# Substitutions in an antibody Fv against a Nitrosomonas coiled-coil protein

The target is a coiled coil domain-containing protein from Nitrosomonas sp., possibly a single domain of it.

Target sequence: MLPEDKKAYLQKITDQLTEWEAKIDTLKAKGEHLAEEAKQEFEEQMAEMNEKRAELSAYLDELTDKADDLWEDVKEEAEEKWDQISATVDHFISKFK

The site is helical and spans two stretches, target T14 to E32 and E43 to D61, where charged side chains surround small alanines and threonines. All structures and binding effects here are computed, and none is measured.

Starting Fv: VH: EVQLQQSGAELVRPGALVKLSCKASGFDITKYTIHWVKQRPEQGLELIGWIYPAEGVAIYDPKFQDKASITADTSSNTAYLQLSSLTSEDTAVYYCARKRRGALDYWGQGTTLTVSS VL: DIKMTQSPSSMSASLGESVTITCKASRDIYNELSWYQQKPWKSPKTLIYYANRLADGVPSRFSGSGSGQDYSLTISSLESDDTATYYCLQTFSVIGTFGSGTKLELK

Computed backbone of the complex, before any changes:
Amino acid sequence: MLPEDKKAYLQKITDQLTEWEAKIDTLKAKGEHLAEEAKQEFEEQMAEMNEKRAELSAYLDELTDKADDLWEDVKEEAEEKWDQISATVDHFISKFK
Amino acid sequence: EVQLQQSGAELVRPGALVKLSCKASGFDITKYTIHWVKQRPEQGLELIGWIYPAEGVAIYDPKFQDKASITADTSSNTAYLQLSSLTSEDTAVYYCARKRRGALDYWGQGTTLTVSS
Amino acid sequence: DIKMTQSPSSMSASLGESVTITCKASRDIYNELSWYQQKPWKSPKTLIYYANRLADGVPSRFSGSGSGQDYSLTISSLESDDTATYYCLQTFSVIGTFGSGTKLELK
Repeated sequence: MLPEDKKAYLQKITDQLTEWEAKIDTLKAKGEHLAEEAKQEFEEQMAEMNEKRAELSAYLDELTDKADDLWEDVKEEAEEKWDQISATVDHFISKFK
Repeated sequence: EVQLQQSGAELVRPGALVKLSCKASGFDITKYTIHWVKQRPEQGLELIGWIYPAEGVAIYDPKFQDKASITADTSSNTAYLQLSSLTSEDTAVYYCARKRRGALDYWGQGTTLTVSS
Repeated sequence: DIKMTQSPSSMSASLGESVTITCKASRDIYNELSWYQQKPWKSPKTLIYYANRLADGVPSRFSGSGSGQDYSLTISSLESDDTATYYCLQTFSVIGTFGSGTKLELK
């Protein structure tokens, strides 16, 4: 089912990305005191989350700039990236919250 | 339109305390981390710390742990930087900035603080 | 504690030339680096985020590159308006670290 309003869909994703960025920064602060052997894995997972977040952010820029006749193709790809990122972020937040 | 409006210039004596403000418009500060940056005359930029107003979490560079206090008032959409025990080393321009997409994407106009005996 | 080594500290270049400014981090920062332009008496302006992504409204003659510890800002086809000080910022650590800045002047 297509979103009724492209603007509302993009705003929903933008709001979630913004919230995730701030929560990831807060998680970094919590992980500052981890033991050295756990710290490297923590840092790599933080970097992976930020990489995936940056990828979706670039896709949102594409969606904003695309003509309406390309919307369905780009939307499907963005939803796939959203699913990947959402699962990764939710798992990591629950693991360390 | 996204804006960060900072309070006006301050001229204070050593040992005093000052509270600088950073009022946001065009966005909700509870959605972001708000950062404070110090720039001494003809010197580079230095992060003081940041706040996540939604959770009330404030984080500081160790160099500023005993100097700075960062707070926010979500009802007025405003962040604050309090500086204590002022010395000439605190004479600087202080910026607030919003972090988005891994960068400080919007900056306030800066507040000049002069600590003079 | 991540140190950012930015070079050169200053440079002069001619209109239409291409210049490159570098920042080296003391450890891998996983592309969590941004570039800023600051003109006298003005607040900094974002040019590049996440190592190589152009910020909104920034001309495409600005480009970022690099990975790991080594990052660069390239400004092609220099214009007089590019006279400014440029900074990198790493945001991988809990508190980010700015480079010391590069003052660019047009001849």

Numbering is sequential along each chain. Each variant is compared with the parent, the best design so far.

## Light-chain E32->P + Y50->Q

This variant is less likely to bind, by the model. In CDR-L1, light-chain E32 forms a salt bridge with target K28 and a hydrogen bond with target N50, and proline keeps neither. In CDR-L2, glutamine only grazes target A54, where tyrosine covers both it and E51. Heavy-chain R101 also loses its bonds to target S57 and D61.

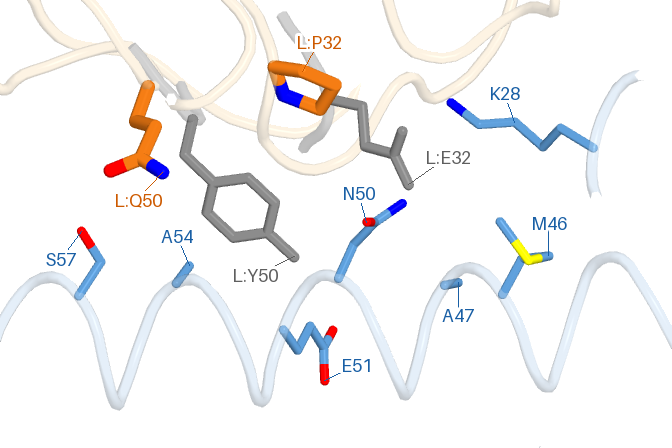
Light-chain E32->P + Y50->Q near target K28, N50, E51 and A54, with old side chains gray, new ones orange and target residues blue. These views use one predicted model apiece and draw its polar contacts as dashes; a bond that most other predictions lack is treated as absent in the text.

## Heavy-chain Y52->K + light-chain R53->L

Predicted binding is reduced. Lysine in CDR-H2 still lies against target A22, though without a flat ring. Leucine in CDR-L2 gives up arginine's hydrogen bond to the target A54 backbone and meets A58 instead. Light-chain D56 also comes close to the like-charged target D61. Any of these could contribute.

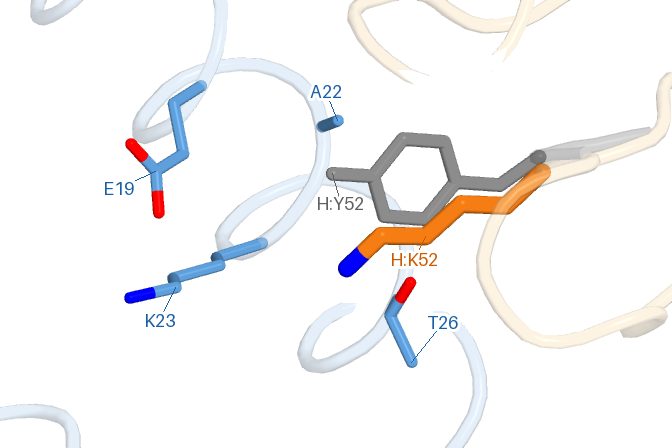
Heavy-chain Y52->K near target A22 and T26.

## Heavy-chain R100->P + light-chain Y50->I

Predicted binding is essentially unchanged, and the parent stays. Proline in CDR-H3 rests on target T18, which arginine only brushes, while isoleucine keeps target A54 but loses E51. Target E21 gains a salt bridge with heavy-chain K99 and loses a hydrogen bond to the heavy-chain R101 backbone. Gains and losses may cancel.

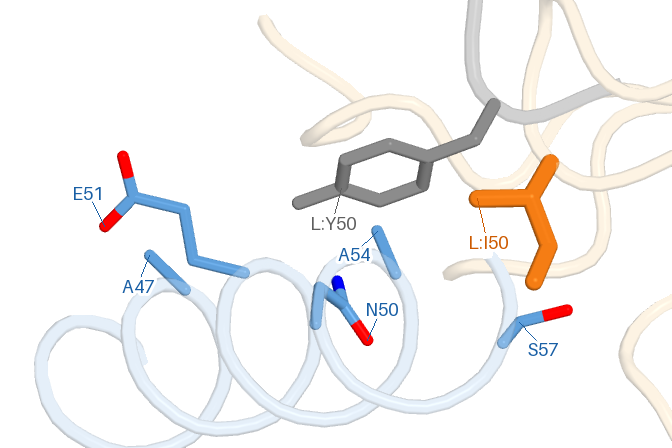
Light-chain Y50->I near target E51 and A54.

## Light-chain R53->V + V94->Q

The predicted effect is neutral, so neither substitution is kept. Valine at 53 loses arginine's hold on target A54. In CDR-L3, glutamine at 94 stays against target K28 and A29, trading contact with E32 for a hydrogen bond to the D25 backbone, which may compensate.

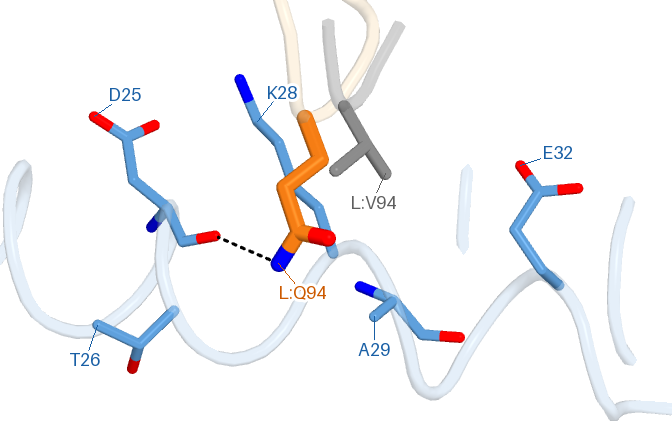
Light-chain V94->Q near target D25, K28, A29 and E32.

## Light-chain E32->L

Leucine here gives a poorer predicted binder. It still touches target N50, but cannot hydrogen-bond to it or pair with K28. This isolated substitution suggests that the position needs glutamate's polar interactions as well as its bulk.

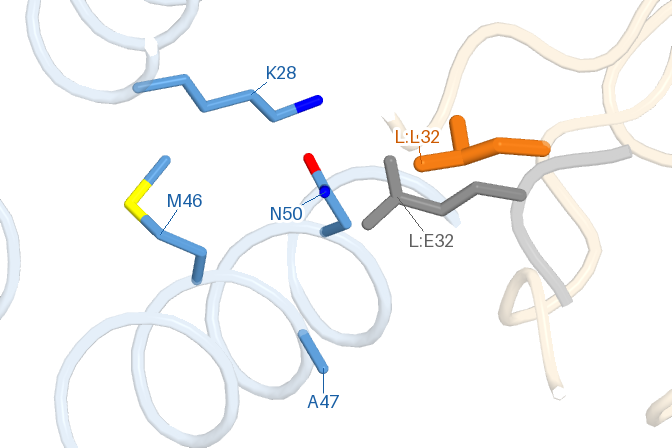
Light-chain E32->L near target K28 and N50.

## Heavy-chain K99->N + light-chain F92->Y

The pair is computed to be strongly unfavorable. The model cannot place this variant reliably, so its contacts are unknown. In the parent, heavy-chain K99 forms a salt bridge with target D25, while light-chain F92 lies against target E43 and bonds to K28 through its backbone. Losing lysine's charge is a plausible cause, but the added hydroxyl cannot be excluded.

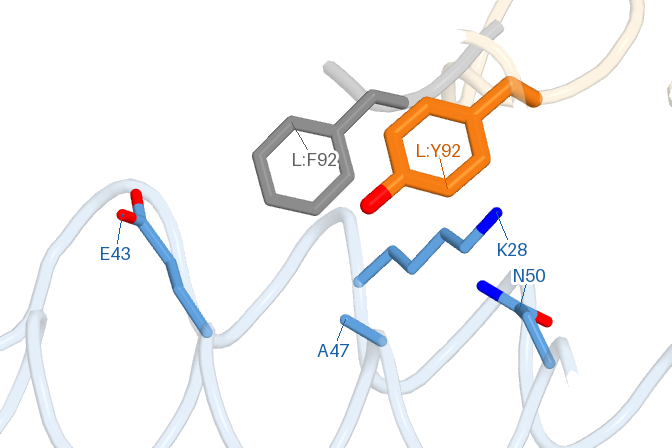
Light-chain F92->Y near target K28 and E43.

## Light-chain R27->K + E32->F

Predicted binding is sharply reduced. Lysine preserves the CDR-L1 salt bridge with target E43. Phenylalanine, like leucine, touches target N50 but loses the bonds to it and to K28. That makes position 32 the likelier cause, although the contacts do not explain the larger drop.

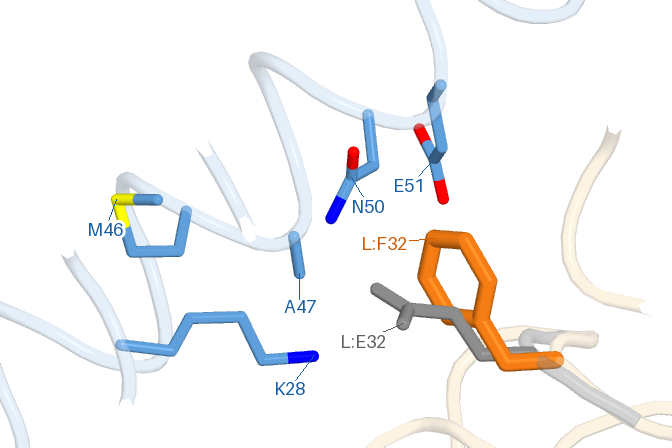
Light-chain E32->F near target K28 and N50.

## Heavy-chain E55->Y + light-chain Y30->F

The predicted effect is negative. Tyrosine in CDR-H2 settles against target K23 and T26, which glutamate hardly reaches, and phenylalanine in CDR-L1 keeps the contact with target A47. Heavy-chain R101 loses its hydrogen bond to target S57, but the contacts offer no clear explanation.

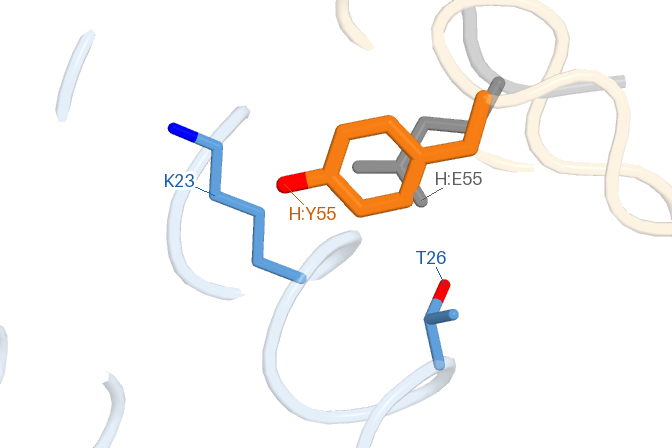
Heavy-chain E55->Y near target K23 and T26.

## Heavy-chain Y32->R + light-chain R27->N

This variant is a poorer predicted binder. Arginine in CDR-H1 takes over tyrosine's contact with target T18, while the shorter, neutral asparagine loses the salt bridge with target E43. The missing charge pair may matter, though the substitutions are not separated.

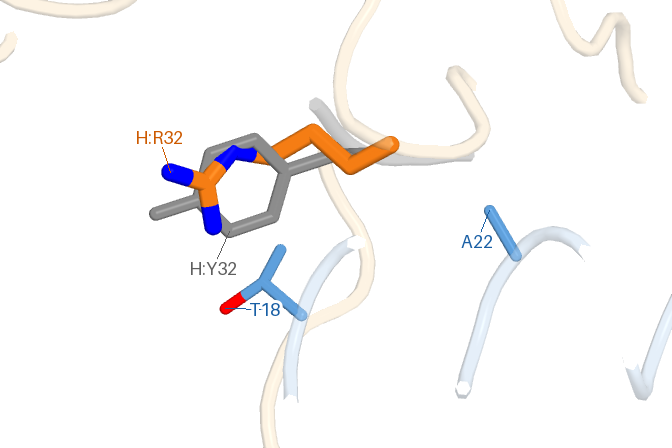
Heavy-chain Y32->R near target T18 and A22.

## Heavy-chain G102->R

This CDR-H3 substitution is computed to be unfavorable. Arginine keeps glycine's backbone hydrogen bond to target E21 and adds salt bridges with E21 and D25. However, it sits near the positive target R53, and target K28 loses its bonds to light-chain E32 and T91. These costs appear to outweigh the new pairs.

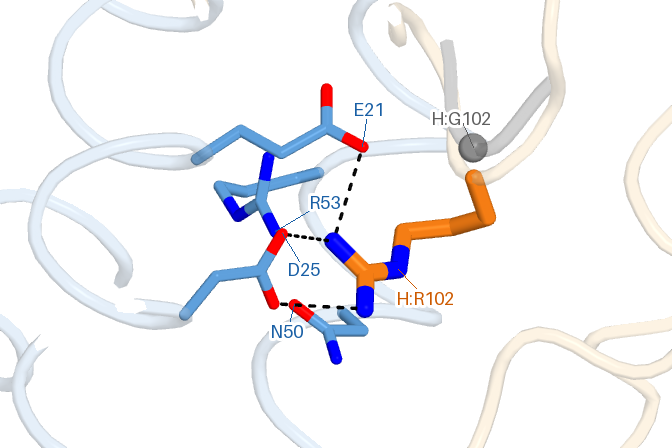
Heavy-chain G102->R near target E21, D25, N50 and R53.

## Heavy-chain R100->Y + R101->S

Predicted binding is improved, and this variant becomes the parent. Tyrosine lies against target T14 and T18, where arginine makes only glancing contact, and its ring plausibly suits their methyl groups. Serine gives up the salt bridge with target D61 but keeps the hydrogen bonds to E21 and S57. Heavy-chain K99 also pairs with target E21. Neither substitution can be credited alone.

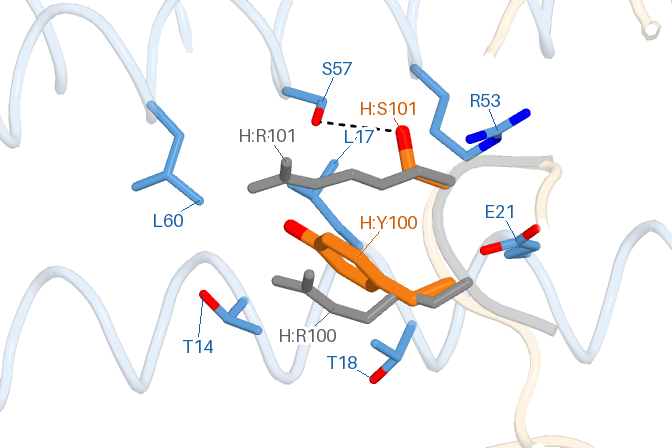
Heavy-chain R100->Y + R101->S near target T14, T18, E21 and S57.

## Heavy-chain G102->A + light-chain V94->G

The model rates this variant less likely to bind. Alanine keeps the backbone bond to target E21 and adds no contact. Glycine at 94 gains a backbone hydrogen bond to target E32 but leaves K28 and A29 uncovered, which may be the cost.

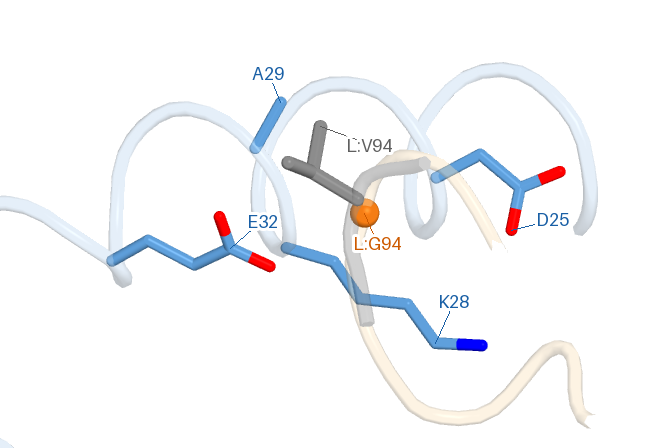
Light-chain V94->G near target K28, A29 and E32.

## Heavy-chain I29->L + light-chain V94->S

The predicted effect is positive, and both substitutions carry forward. Serine stays against target K28 and A29 and hydrogen-bonds to target E32 through both backbone and side chain, although light-chain F92 loses its bond to K28. Heavy-chain position 29 has no lasting target contact before or after. Serine is the more visible explanation, but leucine could act indirectly.

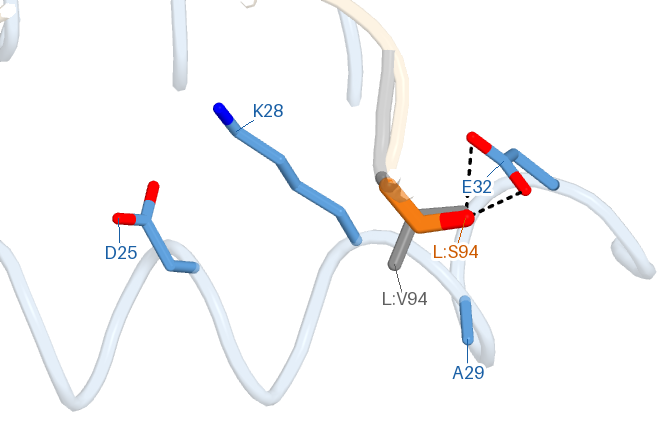
Light-chain V94->S near target K28, A29 and E32.

## Heavy-chain G102->F

Phenylalanine gives a better predicted binder and joins the parent. The backbone bond to target E21 remains, and the ring reaches target N50, R53 and A54 on the other helical stretch. It apparently fills space that glycine leaves open, without arginine's charge. Heavy-chain Y100 shifts from target T14 to L17, and light-chain Y50 gains a hydrogen bond to target E51.

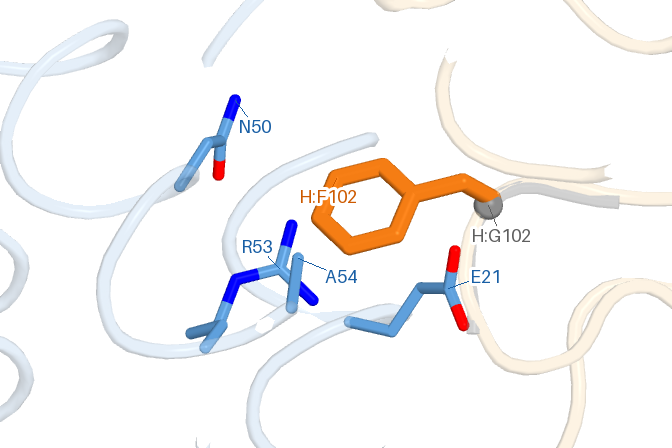
Heavy-chain G102->F near target E21, N50, R53 and A54.

## Heavy-chain F102->G + light-chain I29->V

Predicted binding is reduced, and the parent stays. Restoring glycine removes the ring's contacts with target N50, R53 and A54, and heavy-chain Y100 leaves target L17 and T18. Light-chain position 29 has no stable target contact in either form, so the lost ring is the likelier cause.

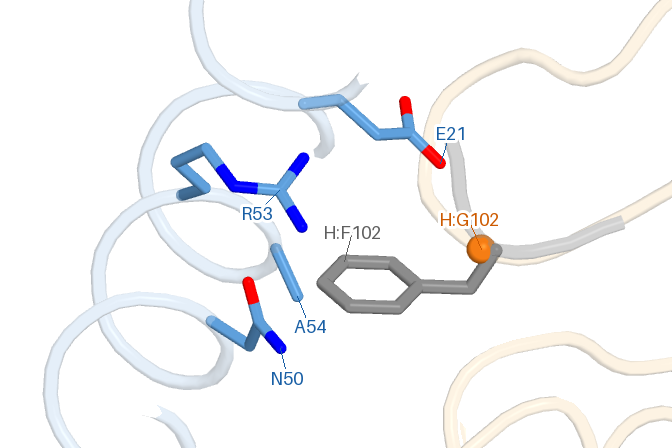
Heavy-chain F102->G near target E21, N50, R53 and A54.

## The final design

The best design combines heavy-chain I29->L + R100->Y + R101->S + G102->F with light-chain V94->S. It is a far better predicted binder than the start, with a confidently modelled interface.

Final Fv: VH: EVQLQQSGAELVRPGALVKLSCKASGFDLTKYTIHWVKQRPEQGLELIGWIYPAEGVAIYDPKFQDKASITADTSSNTAYLQLSSLTSEDTAVYYCARKYSFALDYWGQGTTLTVSS VL: DIKMTQSPSSMSASLGESVTITCKASRDIYNELSWYQQKPWKSPKTLIYYANRLADGVPSRFSGSGSGQDYSLTISSLESDDTATYYCLQTFSSIGTFGSGTKLELK

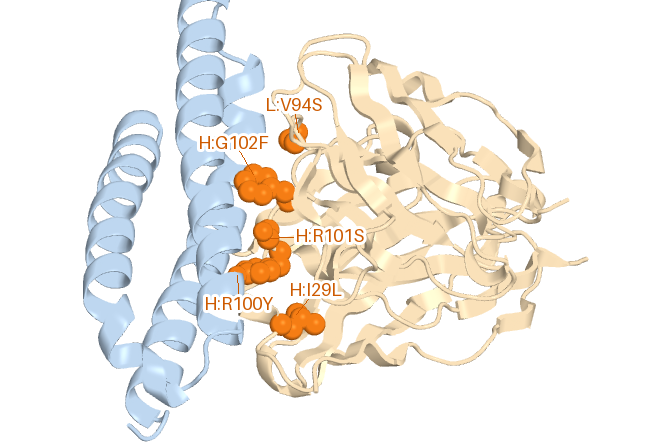
The whole final complex, with the target pale blue, the binder pale orange and side chains that differ from the start as orange spheres.

## What the predictions favor

The predictions favor a CDR-H3 that spans both helical stretches. The clearest gain is an uncharged aromatic at heavy-chain 102, against target N50, R53 and A54. Supported only in combination are heavy-chain Y100 over target L17 and T18, heavy-chain S101 bonding to target S57, and a small hydroxyl side chain at light-chain 94 beside target E32.

They also favor keeping complementary charges: above all light-chain E32 with target K28, and less certainly heavy-chain K99 with target E21 and D25 and light-chain R27 with target E43. Heavy-chain Y32, W50 and Y52 and light-chain Y30 and Y50 provide rings over the target's threonines and alanines, though none is tested alone.

The model argues against nonpolar residues at light-chain 32, arginine at heavy-chain 102 and, more tentatively, glycine at light-chain 94. Added salt bridges need not improve predicted binding when they come with a nearby like charge and lost bonds to target K28.